The target was the flagellar biosynthesis protein FliW from Arcobacteraceae.

Target sequence: MYKVVLPILGFENVETLEIEKLDDLMSFLILGEKTKMSVVNIDGLSKVSFDFQIDEDVLEKLKIKSRDDFNIYFSVVSQNPVEYSIINLVSPIFINEKEKLIGQYVTSEKVEPYLASINKCSTIQ

Starting minibinder: SNAEEARAIADLAKIFIFLVKQQGLDNTKEIRKLIKELKKAIREWEKNPGSKELIQRVIEAKQRLIEGLHQ

A model of the two together, with the target as the first chain:
Amino acid sequence: MYKVVLPILGFENVETLEIEKLDDLMSFLILGEKTKMSVVNIDGLSKVSFDFQIDEDVLEKLKIKSRDDFNIYFSVVSQNPVEYSIINLVSPIFINEKEKLIGQYVTSEKVEPYLASINKCSTIQ
Amino acid sequence: SNAEEARAIADLAKIFIFLVKQQGLDNTKEIRKLIKELKKAIREWEKNPGSKELIQRVIEAKQRLIEGLHQ
């Protein structure tokens, strides 16, 4: 059971949730009886870096003292073929596994939200 | 629904395979074999998407790949 300390967009009434880990990179956030959100760990997205500063209030709510205290996830919408699946890079989701805390970070610094396909977020081969 | 969940599981397994390959983690014969087995399980599920047994086989094949990647 995870405590939601920053609201999940579109699910602001959800105060606790479960996380179903599917593999090292992919998980479901269980947002309701029949509602699951697919998320991908930034570790699978080699062309995506986390390089903006997190507000002190956000760090305090998530009990984050260093990068090792949390994992960064993005919502994903599957496409066919899967290389074109769409990743929401505008609003990352932070998870502190030790403290069982989750929050969606939305920064006012972004001028335009953007979506990217998963193949653009991974290594070119 | 169960059908929507199974589709999501299969799609995310395909995404996982894609990302594993993009990271170059398919660098041994054993990992490539486990990927082949997972792809086969997904294809079998696609032939009968309502089968709870077949989606469970996808989950199990992915678990074996995960374990292989961790050693």

Every structure and outcome here came from computational prediction, not from an assay.

The first mutant swapped the binder's phenylalanine 16 to valine, in helix 1, where the ring had rested against the target's Asp23 and Leu25. The interface was predicted to bind worse than that of the starting design, which remained our reference. No reliable pose emerged; valine was probably too short to cover that patch.

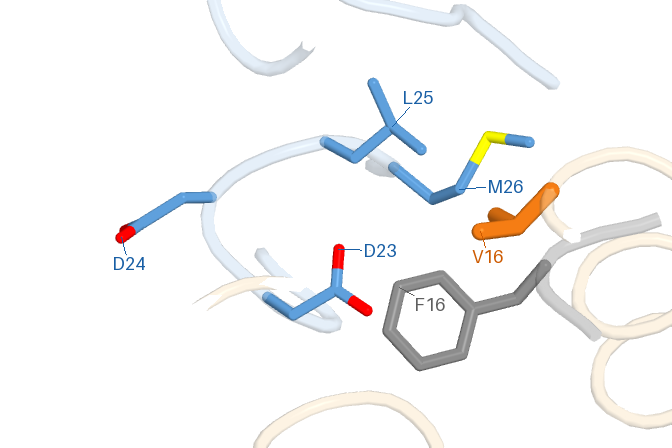
Phenylalanine 16 to valine near the target's Asp23 and Leu25, with the old side chain gray, the new one orange and target residues blue. Dashes in these pictures mark polar contacts in a single prediction; the discussion ignores those that don't recur across predictions.

Next came glutamine 23 to arginine and, in helix 3, histidine 70 to tryptophan. Gln23 had hydrogen-bonded to the backbone of the target's Asp43, and His70 to the target's Asp24. In the prediction, this looked like a worse binder than the reference. Its placement was uncertain, and either bulkier side chain might have disturbed a hydrogen bond.

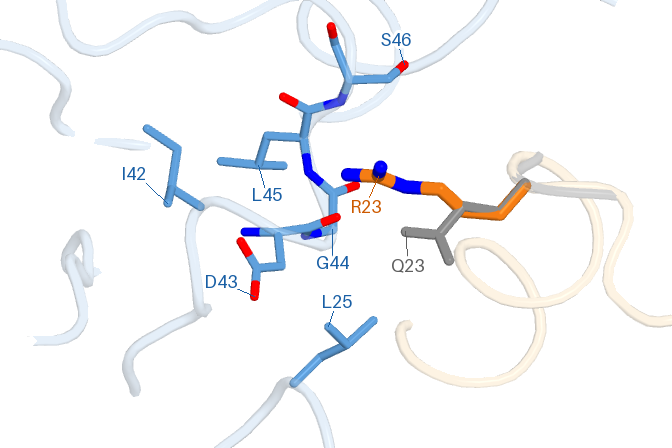
Glutamine 23 to arginine, overlaid on the reference pose, near the target's Asp43 and Gly44.

Another mutant changed glutamine 23 to histidine alone, at that same backbone contact. It was expected to bind far less avidly than the reference. With no dependable pose, we could only infer that a rigid ring fitted less well than glutamine's flexible amide.

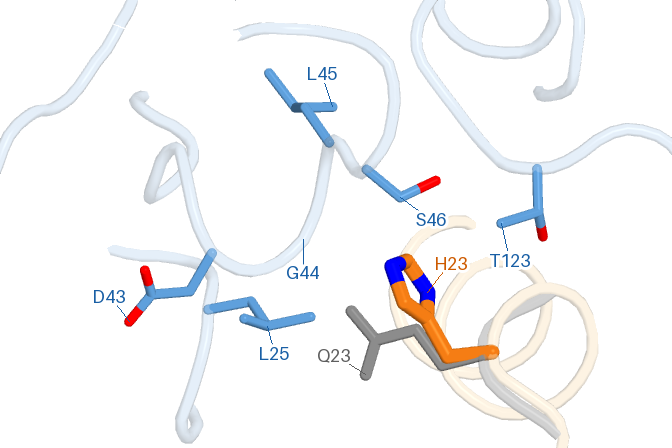
Glutamine 23 to histidine, overlaid on the reference pose, near the target's Asp43 and Gly44.

Early in helix 1, we had glutamate 5 to asparagine. Glu5 had formed a salt bridge with the target's Lys36 while sitting near the like-charged Glu20. There was reason to expect weaker binding from this swap. The complex was not placed with confidence; perhaps losing the attraction cost more than relieving the repulsion gained.

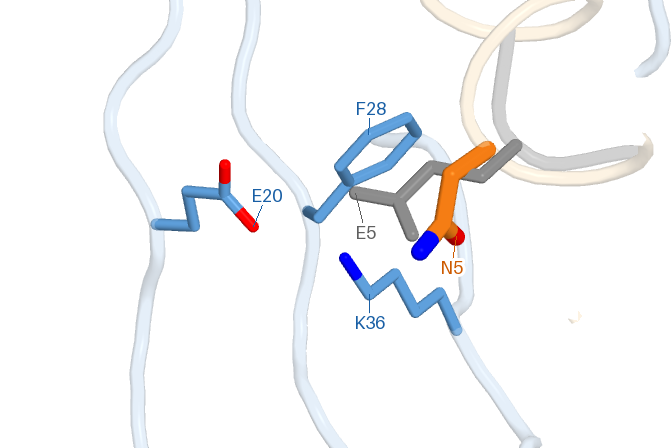
Glutamate 5 to asparagine, overlaid on the reference pose, near the target's Glu20 and Lys36.

Then came aspartate 11 to glutamate with leucine 12 to proline. In helix 1, Asp11 had touched the target's Ser78, and Leu12 its Leu22, Met26, Phe28 and Ser38. One would have expected this mutant to bind more tightly, and it became the reference. Glu11 still met Ser78, Pro12 kept only Leu22 and Phe28, and the binder's Glu5 left both Glu20 and Lys36. Proline usually strains a helix, so it may have repositioned this end, but the contacts did not explain the gain, and neither swap could be credited alone.

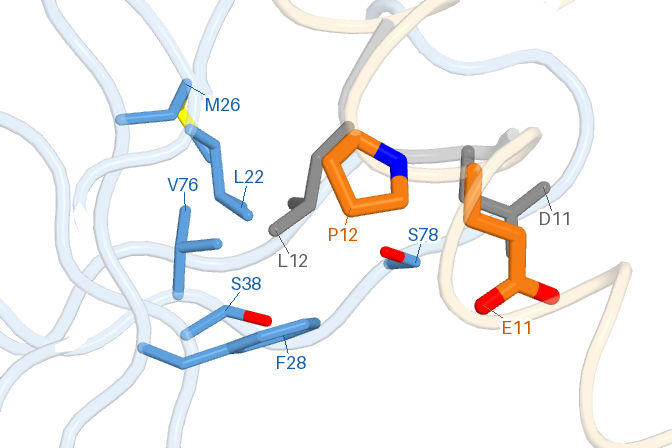
Leucine 12 to proline and aspartate 11 to glutamate, with the target's Leu22, Met26, Phe28 and Ser78.

The next mutant combined glutamine 22 to glutamate with lysine 29 to glutamate. Gln22, in helix 1, had leaned on the target's Ser122, while Lys29, in helix 2, had no lasting target contact. The pair seemed to leave predicted affinity about where it was, so the reference stood. Glu22 still met Ser122 and Glu29 stayed clear, although the binder's His70 stopped packing against the target's Asp24. Apparently neither new charge found a partner.

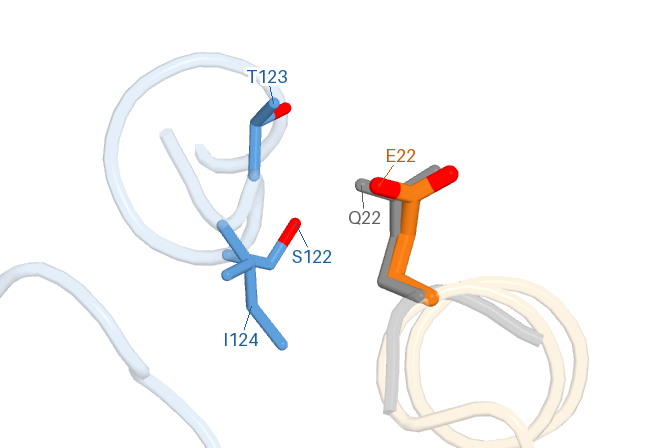
Glutamine 22 to glutamate beside the target's Ser122, Thr123 and Ile124.

At the same Ser122 contact came glutamine 22 to threonine. This interface was predicted to bind better, and the swap was carried forward. Thr22 hydrogen-bonded to the target's Ser122 and packed against it, Thr123 and Ile124. A short side chain bearing both a hydroxyl and a methyl group plausibly suited this partly polar loop.

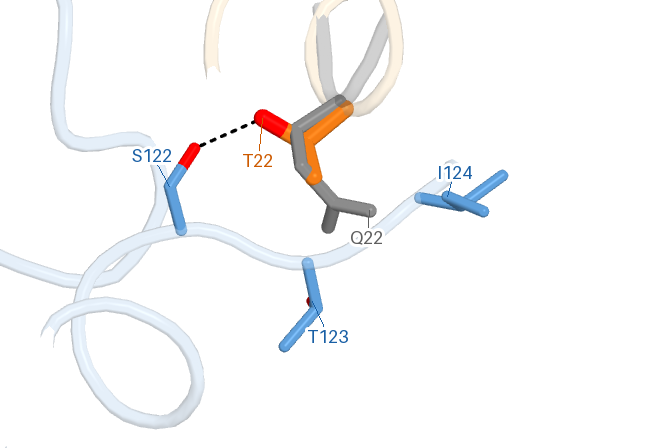
Glutamine 22 to threonine beside the target's Ser122, Thr123 and Ile124.

Isoleucine 15 to asparagine changed a mid-helix residue that had sat against the target's Met26 and Val82. As modelled, the mutant looked like a far worse binder than the reference. It had no trustworthy pose, probably because an amide among greasy side chains gives up water without gaining hydrogen bonds.

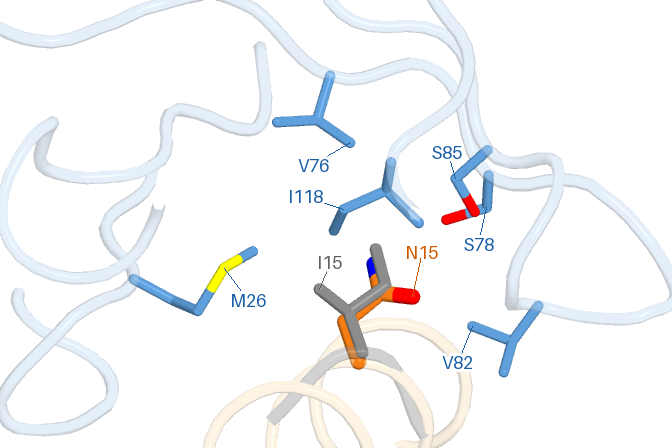
Isoleucine 15 to asparagine, overlaid on the reference pose, near the target's Met26, Val76 and Val82.

Proline 12 to methionine arrived together with phenylalanine 18 to aspartate. Pro12 had touched the target's Leu22 and Phe28, and Phe18, further along helix 1, its Glu83, Ile118 and Asn119. This binder was expected to bind far less avidly than the reference. Its position was unresolved. Trading a ring for a negative charge near Glu83 was a plausible cause, but methionine could have contributed.

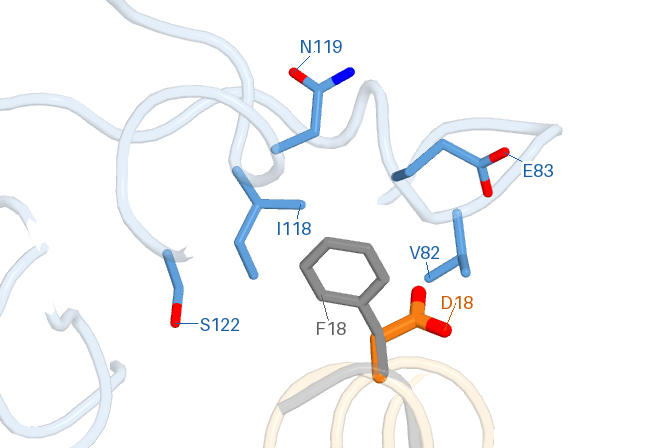
Phenylalanine 18 to aspartate, overlaid on the reference pose, near the target's Glu83, Ile118 and Asn119.

We then had lysine 14 to tryptophan with isoleucine 15 to tryptophan. Both old residues had contacted the target's Val82, and Ile15 also its Met26. There was reason to expect much weaker binding. No convincing complex formed in the model; adjacent indole rings may have crowded the surface, though their effects could not be separated.

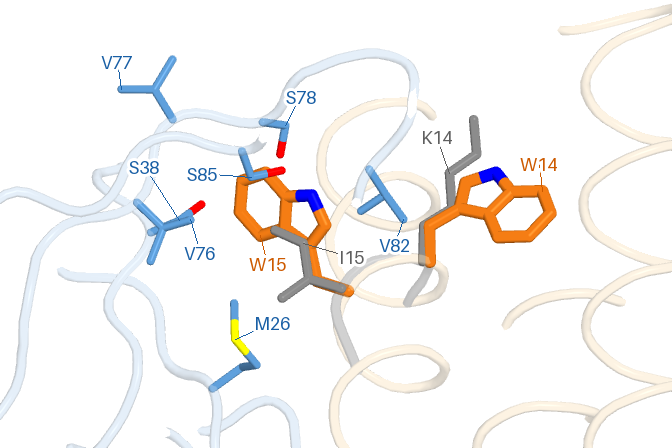
Isoleucine 15 and lysine 14 each to tryptophan, overlaid on the reference pose, near the target's Met26, Val76 and Val82.

Threonine 22 to asparagine replaced the residue hydrogen-bonded to the target's Ser122. One would have expected this mutant to bind more weakly than the reference. Asn22 still lay against Ser122, Thr123 and Ile124, but the hydrogen bond was gone. Glutamine and glutamate had lacked it too, suggesting that the placement of threonine's hydroxyl mattered more than polarity alone.

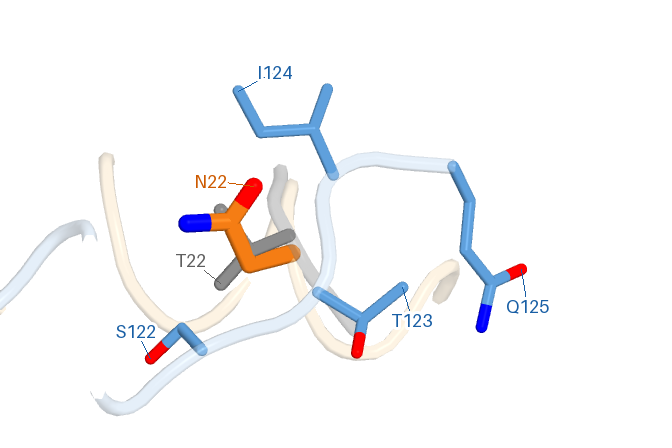
Threonine 22 to asparagine beside the target's Ser122, Thr123 and Ile124.

Over in helix 3 came isoleucine 66 to phenylalanine, where Ile66 had rested on the target's Asp23. The swap seemed to leave computed affinity far lower. The pose was uncertain, but the larger ring may have crowded that loop or upset the packing between the binder's own helices.

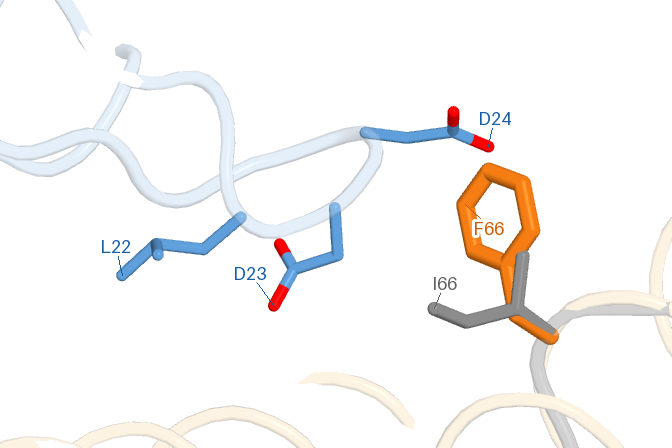
Isoleucine 66 to phenylalanine, overlaid on the reference pose, near the target's Leu22, Asp23 and Asp24.

Back in helix 1, leucine 19 to alanine changed a side chain that had spanned the target's Leu25 and Ile118. The interface was predicted to bind far worse. No reliable arrangement emerged, and a lone methyl group presumably left that hydrophobic space unfilled.

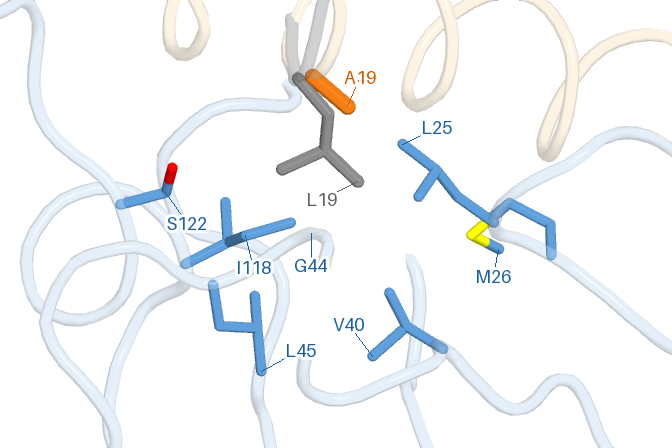
Leucine 19 to alanine, overlaid on the reference pose, near the target's Leu25 and Ile118.

Another mutant paired alanine 8 to isoleucine with leucine 19 to isoleucine. Ala8, early in helix 1, had touched the target's Phe28, and Leu19 its Leu25 and Ile118. In the model, this looked like a far worse binder than the reference, and it could not be placed securely. Extra bulk at position 8, altered branching at 19, or both could have spoiled the fit.

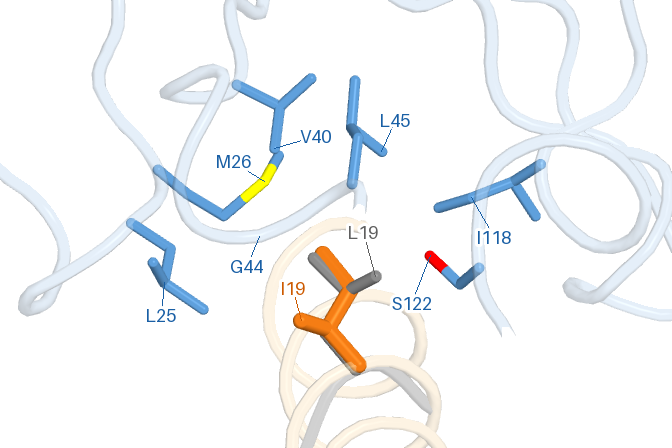
Leucine 19 to isoleucine near the target's Leu25, Val40 and Ile118.

Proline 12 to aspartate then changed the contact with the target's Leu22 and Phe28 on its own. The mutant was expected to bind far less avidly than the reference. It lacked a dependable pose. Leucine and proline had both offered nonpolar surface here, whereas a carboxylate was probably costly to bury.

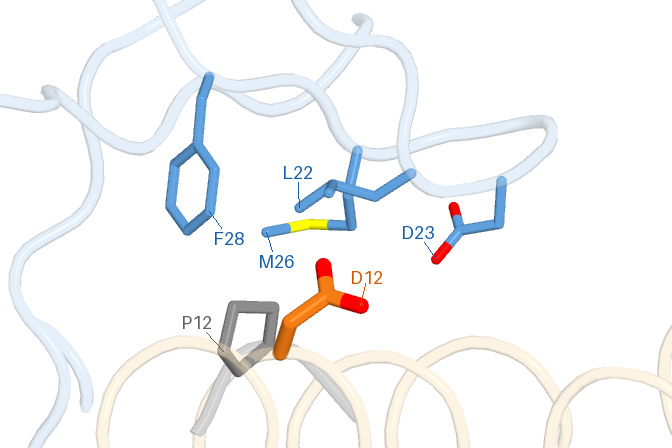
Proline 12 to aspartate, overlaid on the reference pose, near the target's Leu22, Met26 and Phe28.

Lysine 21 to glutamate reversed the charge of a helix 1 residue that had only grazed the target's Ile124. There was reason to expect stronger binding, and this mutant became the reference. Glu21 made no persistent contact with the target, so the contacts did not explain the gain; an effect within the binder was one possibility.

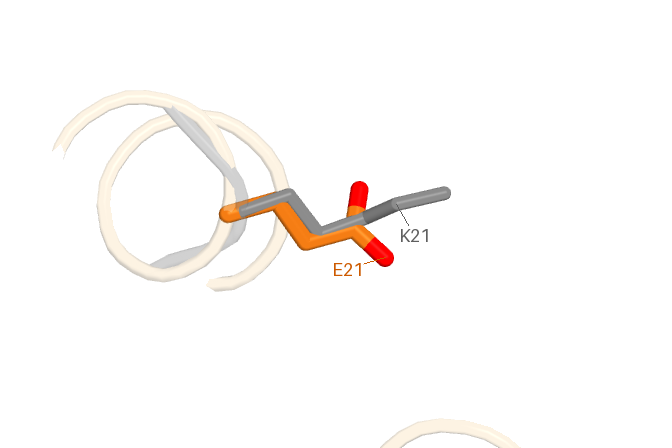
Lysine 21 to glutamate, with no target residue close enough to be drawn.

Next was isoleucine 15 to leucine, with Ile15 by now nestled against the target's Met26, Val76 and Val82. One would have expected the mutant to bind far more weakly than the reference. Leu15 touched the same residues, so its partners did not account for the loss. Taken with asparagine and the double tryptophan mutant, this suggested that the site needed isoleucine's shape as well as its hydrophobicity.

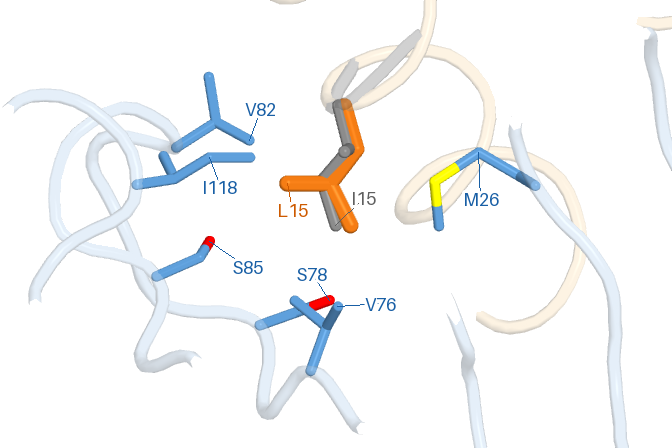
Isoleucine 15 to leucine among the target's Met26, Val76 and Val82.

Alanine 8 to aspartate came with phenylalanine 18 to tyrosine. Ala8 had met the target's Phe28, and Phe18 its Glu83, Ile118 and Asn119. Together they seemed to leave predicted affinity lower. Asp8 kept Phe28 and gained a salt bridge to the target's Lys36, while Tyr18 kept its partners and added Val82. Partly burying the new polar groups may have outweighed those additions, though neither swap was isolated.

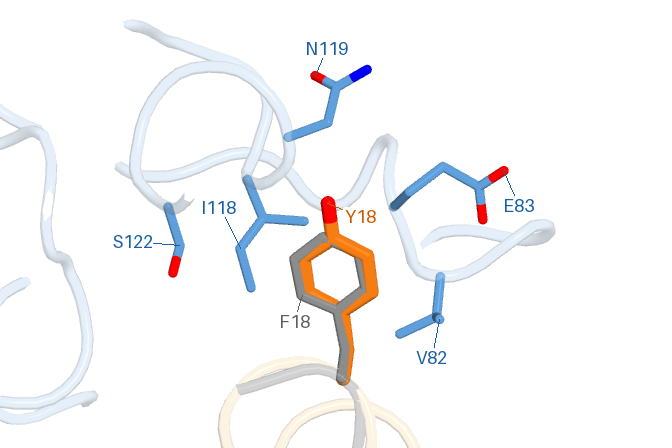
Phenylalanine 18 to tyrosine near the target's Val82, Glu83, Ile118 and Asn119.

The best design overall therefore carried aspartate 11 to glutamate, leucine 12 to proline, lysine 21 to glutamate and glutamine 22 to threonine. It was predicted to bind far better than the starting design, with a confidently modelled interface.

Final minibinder: SNAEEARAIAEPAKIFIFLVETQGLDNTKEIRKLIKELKKAIREWEKNPGSKELIQRVIEAKQRLIEGLHQ

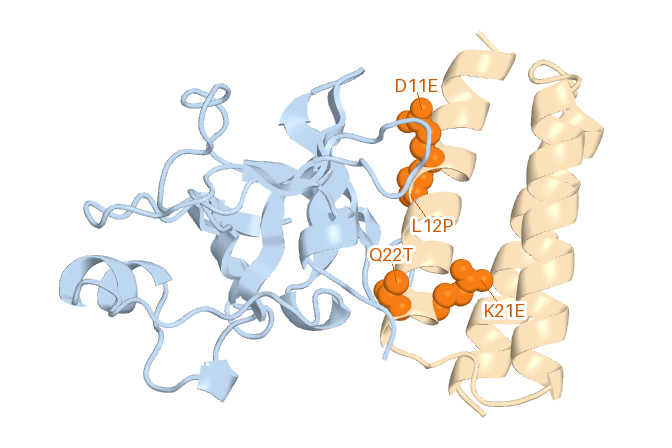
The whole final complex, with the target pale blue, the binder pale orange and the side chains that differ from the start as orange spheres.

So what did this target want? The predictions favored a closely fitted, nonpolar face on the binder's helix 1: Pro12 against the target's Leu22 and Phe28, Ile15 against Met26, Val76 and Val82, Phe16 against Asp23 and Leu25, and Leu19 between Leu25 and Ile118. They also favored keeping Ala8 small and Phe18 aromatic and nonpolar, although those positions changed only in pairs, as did Glu11 and Lys14.

Around that face, they favored the binder's Thr22 for its hydrogen bond to the target's Ser122, Gln23, which finished against the target's Gly44, and glutamate at position 21, off the interface. Helix 3 held the target's acidic loop, with Ile66 and a salt bridge from Lys62 at Asp23, and a hydrogen bond from His70 to Asp24.

The predictions argued against charge at binder position 12, polarity or altered branching at 15, smaller side chains at 16 and 19, and rings at 23 and 66. Throughout, they favored precise fit over simply adding bulk or contacts.